Nanobody mutations against a DUF1643 domain-containing protein from Bacillota

Target sequence: MSISIKEHTATIETSEKYAEDELGNRYRYLLKRTWDKEKNIATVIMLNPSKADILKSDKTITSLMNYLIDNNYGSMIVVNMFSYMSTDPKELKNKKDEFEALNNKYIIEASEKADDIIIAWTRENFINKKREVEFIIKSYKNKLKCFRDNKGRVGRHPRDLGQGWELVDYNFKYI

Starting nanobody, numbered sequentially along the chain: EVQLVESGGGLVQAGGSLRLSCVASGIILSNHFMAWYRQPPGNERDWVATIHRRTTVYADSVKGRFTVSRDNAKNTLYLQMNSLEPEDTATYYCWDVESVIWGQGTLVTVSS

Folding the sequences together gives this model.
Amino acid sequence: MSISIKEHTATIETSEKYAEDELGNRYRYLLKRTWDKEKNIATVIMLNPSKADILKSDKTITSLMNYLIDNNYGSMIVVNMFSYMSTDPKELKNKKDEFEALNNKYIIEASEKADDIIIAWTRENFINKKREVEFIIKSYKNKLKCFRDNKGRVGRHPRDLGQGWELVDYNFKYI
Amino acid sequence: EVQLVESGGGLVQAGGSLRLSCVASGIILSNHFMAWYRQPPGNERDWVATIHRRTTVYADSVKGRFTVSRDNAKNTLYLQMNSLEPEDTATYYCWDVESVIWGQGTLVTVSS
Repeated sequence: MSISIKEHTATIETSEKYAEDELGNRYRYLLKRTWDKEKNIATVIMLNPSKADILKSDKTITSLMNYLIDNNYGSMIVVNMFSYMSTDPKELKNKKDEFEALNNKYIIEASEKADDIIIAWTRENFINKKREVEFIIKSYKNKLKCFRDNKGRVGRHPRDLGQGWELVDYNFKYI
Repeated sequence: EVQLVESGGGLVQAGGSLRLSCVASGIILSNHFMAWYRQPPGNERDWVATIHRRTTVYADSVKGRFTVSRDNAKNTLYLQMNSLEPEDTATYYCWDVESVIWGQGTLVTVSS
């Protein structure tokens, strides 16, 4: 009996689109990762950018990517309701509104490219922003999904993404 | 080059009405997602309304009081503002979702 050694190689293409204002604030509009160009594209719409960058992952991005791989997707595009990369409320006053407003363009572009659009924002707050986002993606209604957890709770944030969570149809709530 | 020019602002008493205009050049306005934003003094810009084709959506604070319309022949977007409140005091901007250019805006002041 001979032992055969095999070598497999994988490539992940990662890219981001962002802007910086004159104060050095960063607005990340889109984070994309592609590991199989022949498979489906999932766009995930979250609240605001995670700490992940083009190379480093955090818990949320790792959990999303693993879930999408296991569910036969080949690309992940992350967009957000808000592009500004600070979560400190005191820093929000430094935000430049014209840089933030451009975010909706990238939500539309990511939605057009997607096979499925996963709504992964919070349950409460930001009703006007959610209405604005739901309106600009209204023509992609047939692609809309969200997470349902093991207890049947719908619209869960992917930070807690666990085994047995599934994608279900998302229905507009605010338009 | 895209240009958006807002006009029609002014001073009005609470309960009054104003109509704002946004004249566009460099785009065909009816083909785009177009929005109105406003910036209260000392505050962030807030979304007011978005129009696409034949449908419009409004922020809660203006729903039922504000109406967006357009005149395709003049390539002009309108914001009809009724039942104005002091909280509506702001500089109003129109915005093409695909554009990076804001106009200078038009100031609306609502006195009590």

All structures and binding effects described here were computed, not measured.

Candidate 1. The nanobody mutations F33->Y in CDR1 and S99->T in CDR3 were computed to be strongly unfavorable and were discarded. F33 had packed against target I108, F135 and I136, while S99 only grazed target L102. The variant could not be placed reliably on the target. A hydroxyl may suit that hydrophobic patch poorly, but neither mutation was tested alone.

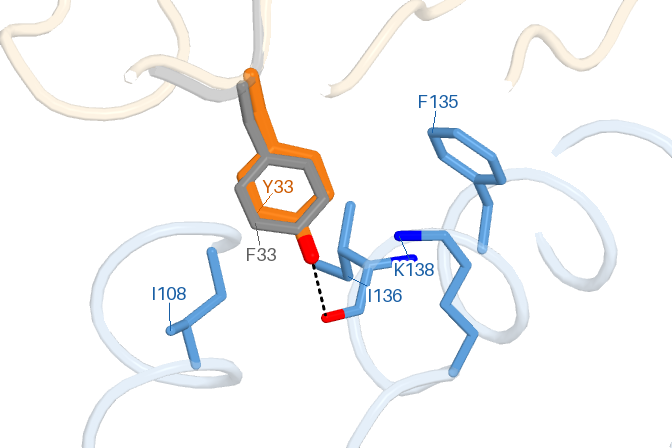
F33->Y beside target I108, F135, I136 and K138, with the old side chain in gray, the new one in orange and target residues in blue. These views use one predicted model apiece and draw its polar contacts as dashes; the discussion ignores those that don't recur across predictions.

Candidate 2. With V97->A in CDR3, the design scored far below the starting nanobody, which remained the current lead. V97 had rested against target N104, and the alanine variant had no dependable binding geometry. Removing two methyl groups probably left too little side chain to reach this helix.

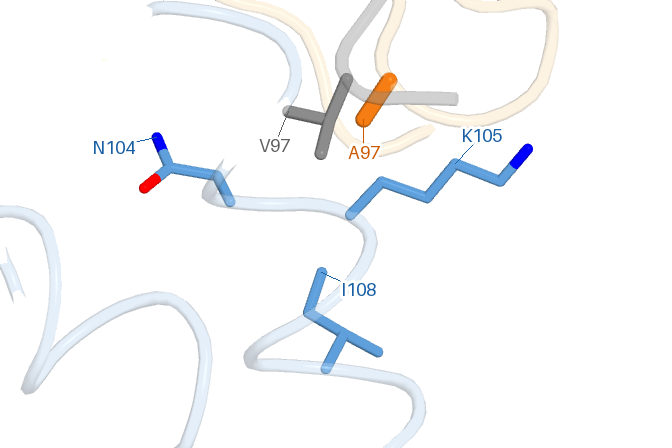
V97->A, overlaid on the earlier design's pose, with target N104, K105 and I108.

Candidate 3. T55->G in CDR2 improved the modelled interface, and this design became the current lead. Threonine had packed against target F135, whereas glycine hardly reached it. The reduced contact does not explain the gain, although glycine's backbone freedom may have eased the CDR2 turn.

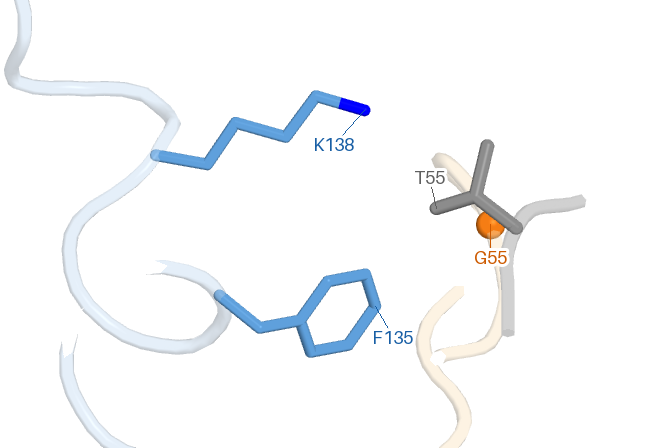
T55->G with target F135 and K138.

Candidate 4. V97->L gave a much poorer predicted binder than the current lead and was not kept. Leucine preserved the contact with target N104 and extended it to K105 and I108. The contacts therefore offered no explanation for the decline.

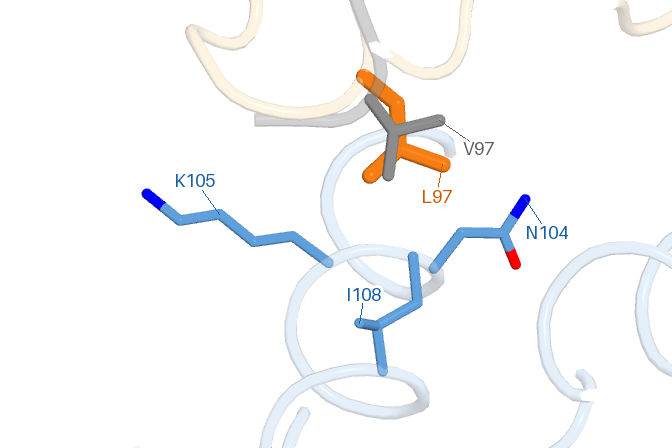
V97->L with target N104, K105 and I108.

Candidate 5. After H52->N in CDR2, the modelled interface deteriorated sharply, so histidine stayed. Its ring had lain against target F135, and the asparagine variant found no reliable placement. A small, neutral amide may have given up that packing without supplying another interaction.

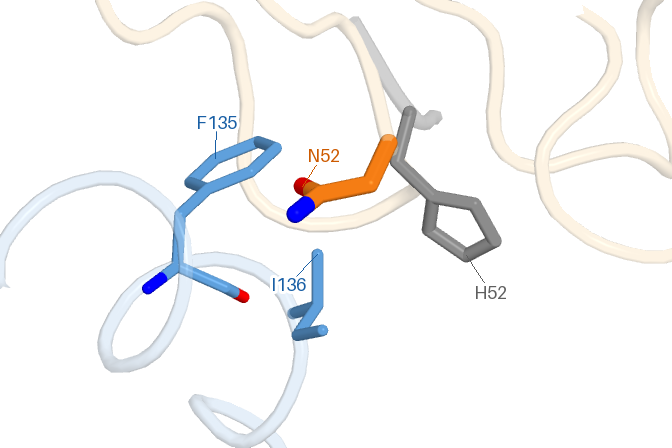
H52->N, overlaid on the earlier design's pose, with target F135 and I136.

Candidate 6. The CDR2 pair H52->D and T56->S scored above the current lead and replaced it. D52 still packed against target F135 and added a salt bridge to K138, in a target loop. S56, like the threonine before it, only brushed F135. The charge pair is a plausible source of the gain, though the two mutations were not separated.

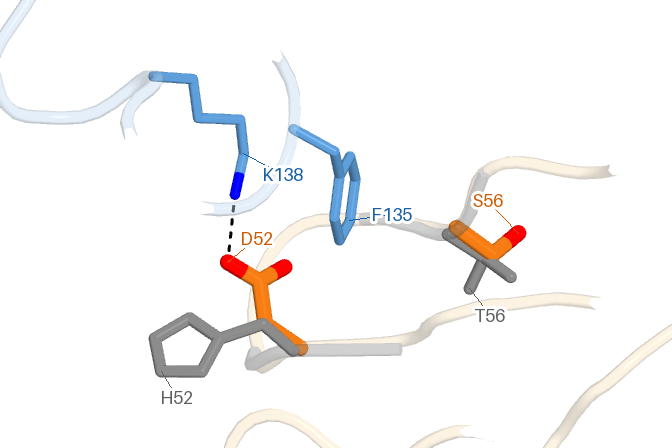
H52->D and T56->S with target F135 and K138.

Candidate 7. T50->D in CDR2 was computed to be highly unfavorable and was dropped. T50 had packed against target F135, and no trustworthy complex emerged with aspartate. Burying a carboxylate against an aromatic ring is costly, and the nearby target E132 may have added repulsion.

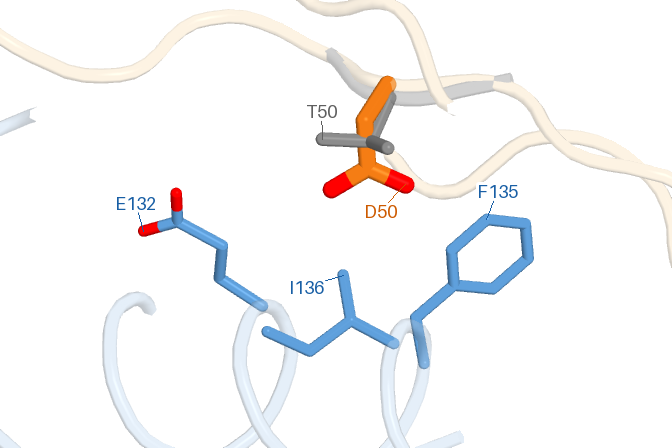
T50->D, overlaid on the earlier design's pose, with target E132, F135 and I136.

Candidate 8. Combining F33->L with V57->N in CDR2 produced a far poorer predicted binder, leaving the current lead unchanged. F33 had covered target I108, F135 and I136, and V57 had packed against R131 and F135. The variant's position on the target was uncertain. Either the loss of the aromatic ring or a polar group in place of valine could have been responsible.

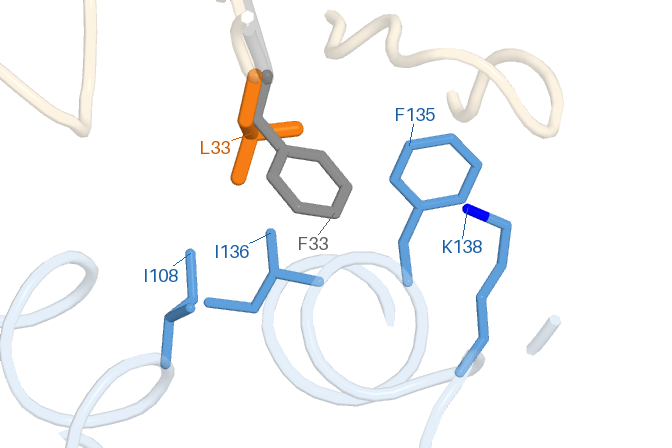
F33->L, overlaid on the earlier design's pose, with target I108, F135, I136 and K138.

Candidate 9. With S56->D and Y58->D in CDR2, the design scored far below the current lead and was set aside. S56 had scarcely met target F135, while Y58 had made a backbone hydrogen bond to target R131. No reliable binding mode remained. Aspartate could in principle make the same bond, so a disturbed CDR2 shape or the added charge may have been the cause.

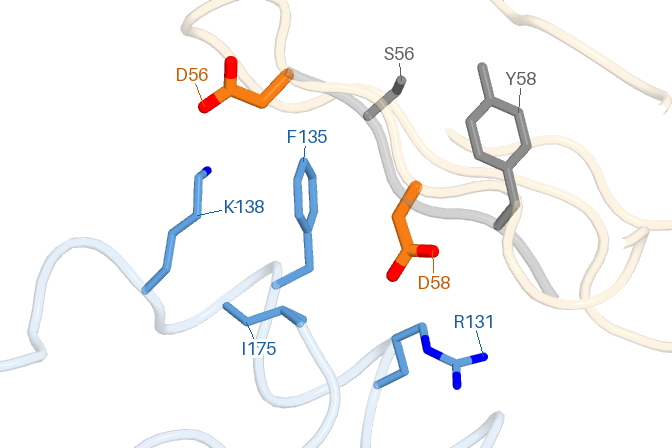
Y58->D and S56->D, overlaid on the earlier design's pose, with target R131, F135, K138 and I175.

Candidate 10. The modelled interface deteriorated with I51->M in CDR2 and E98->W in CDR3, and neither was retained. Position 51 only skimmed target F135 before and after. Nanobody E98 had made marginal contact with target K105, whereas tryptophan packed against K105, I108 and E109. The extra packing did not account for the result, but losing a negative charge near K105 may have contributed.

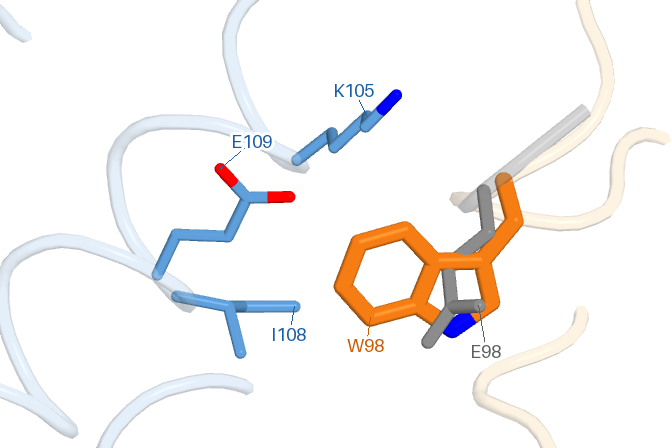
E98->W with target K105, I108 and E109.

Candidate 11. F33->W together with A59->T in CDR2 was computed to be very unfavorable, and the current lead stood. A59 had lightly touched target N128 and R131, and F33 had fitted against I108, F135 and I136. The variant could not be positioned with confidence. Both mutations added bulk, so crowding at either site was possible.

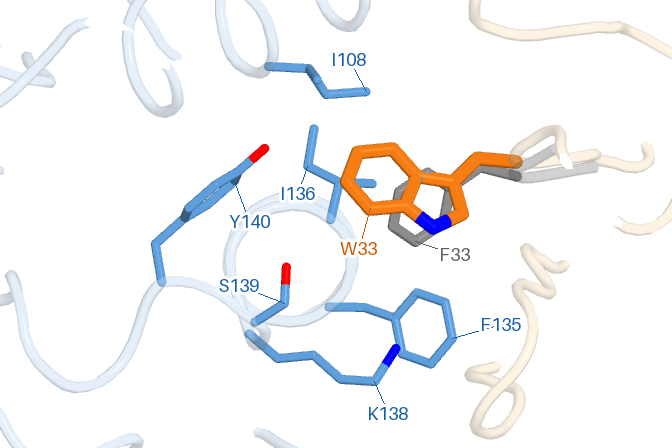
F33->W with target I108, F135, I136, K138, S139 and Y140.

Candidate 12. I51->K and V57->W yielded a much poorer predicted binder and were rejected. I51 had been at the margin of target F135, and V57 had sat against R131 and F135. No dependable complex was obtained. Tryptophan may have been too large there, or lysine may have upset a position that usually faces the nanobody core.

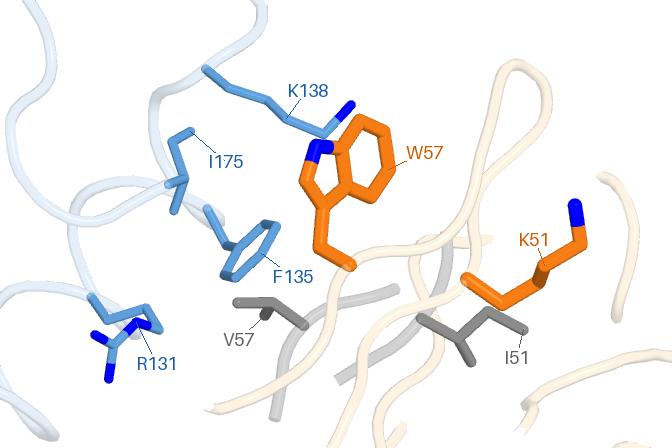
V57->W and I51->K with target R131, F135, K138 and I175.

Candidate 13. R54->D in CDR2 combined with V97->L scored above the current lead and took its place. R54 had made no persistent target contact, while D54 just reached target K138, where a negative charge may be more welcome. L97 again packed against target N104, K105 and I108. Since V97->L had scored far lower in candidate 4, its effect may depend on the CDR2 changes made since, or R54->D may have outweighed it.

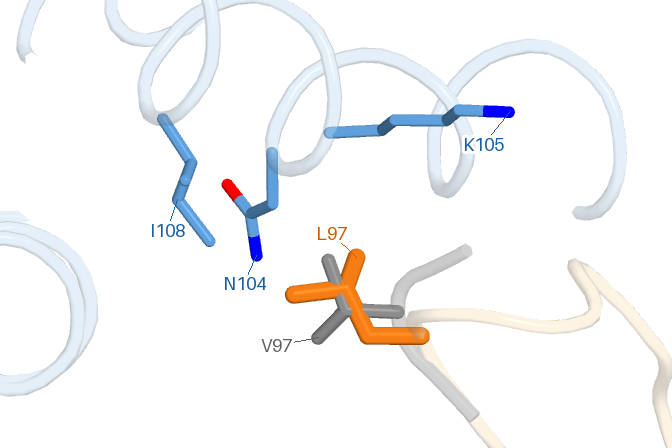
V97->L with target N104, K105 and I108.

Candidate 14. Under G55->A and V57->Y, the modelled interface deteriorated severely, and both were discarded. G55 had only grazed target F135, and V57 had packed against R131 and F135. The variant had no well-defined placement. Alanine may have restricted the turn, or tyrosine may have overfilled the space that valine occupied.

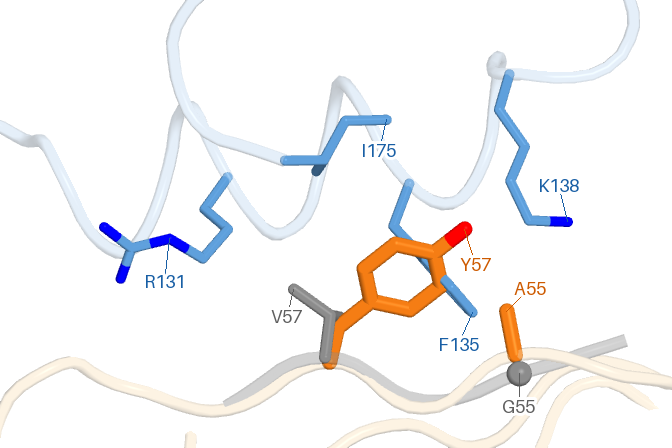
V57->Y and G55->A, overlaid on the earlier design's pose, with target R131, F135, K138 and I175.

Candidate 15. The CDR3 mutations L97->Q and E98->D were computed to be strongly unfavorable and were not adopted. Leucine's packing against target N104, K105 and I108 dwindled to a faint contact between glutamine and I108, and D98 no longer reached K105. Elsewhere, nanobody F33 lost target I108, W95 lost A101, and Y58 lost its backbone hydrogen bond to R131. These scattered losses suggested that the whole nanobody had shifted.

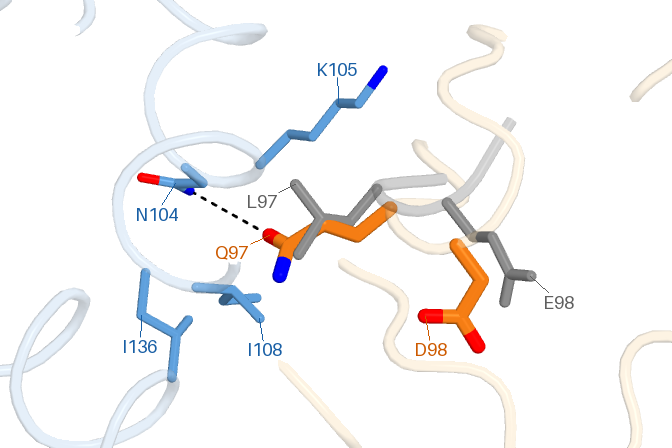
L97->Q and E98->D with target N104, K105, I108 and I136.

Candidate 16. D52->V scored far below the current lead and was not kept. Valine still packed against target F135, but the salt bridge to K138 disappeared, and nanobody F33 lost its own contact with F135. This single mutation supported the inference that the charge at position 52 helped hold the interface in place.

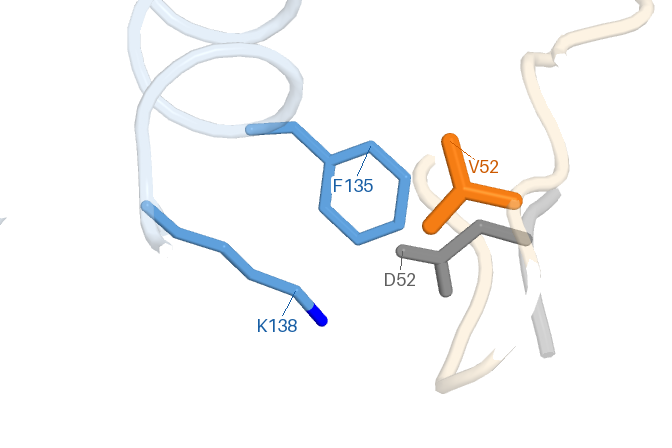
D52->V with target F135 and K138.

Candidate 13 was the best design overall, carrying H52->D, R54->D, T55->G, T56->S and V97->L. It was a far better predicted binder than the starting nanobody, and its interface was modelled with confidence.

Final sequence: EVQLVESGGGLVQAGGSLRLSCVASGIILSNHFMAWYRQPPGNERDWVATIDRDGSVYADSVKGRFTVSRDNAKNTLYLQMNSLEPEDTATYYCWDLESVIWGQGTLVTVSS

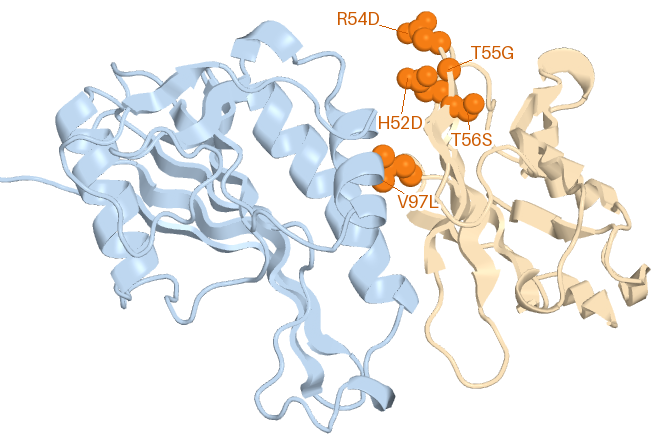
The final complex, with the target in pale blue, the nanobody in pale orange and side chains that differ from the start as orange spheres.

The predictions favored a binder that covers the target's helical hydrophobic patch of I108, F135 and I136. Phenylalanine at nanobody position 33 spanned all three, while compact T50 and V57 packed against F135. Beside this patch, they favored aspartate at 52, paired with target K138, and glycine at 55. D54 and S56 were compatible with the best design but were never tested alone.

On the helix carrying target A101 to I108, the predictions favored nonpolar side chains: nanobody W95 and W102 against A101, V100 against L102, and valine or leucine at 97 against N104, with leucine succeeding only alongside the acidic CDR2. Several other contacts persisted without their residues being mutated. Nanobody Y37 hydrogen-bonded to target E132, R45 made a backbone hydrogen bond to D97, W47 packed against N128, R131 and E132, and D60 formed a salt bridge with R131.

The predictions disfavored aspartate at nanobody position 50, asparagine or valine at 52, and alanine at 97. Every variant that replaced F33, V57 or Y58 also scored far lower, although each carried a second mutation. Added packing alone was not a reliable guide to a better predicted binder.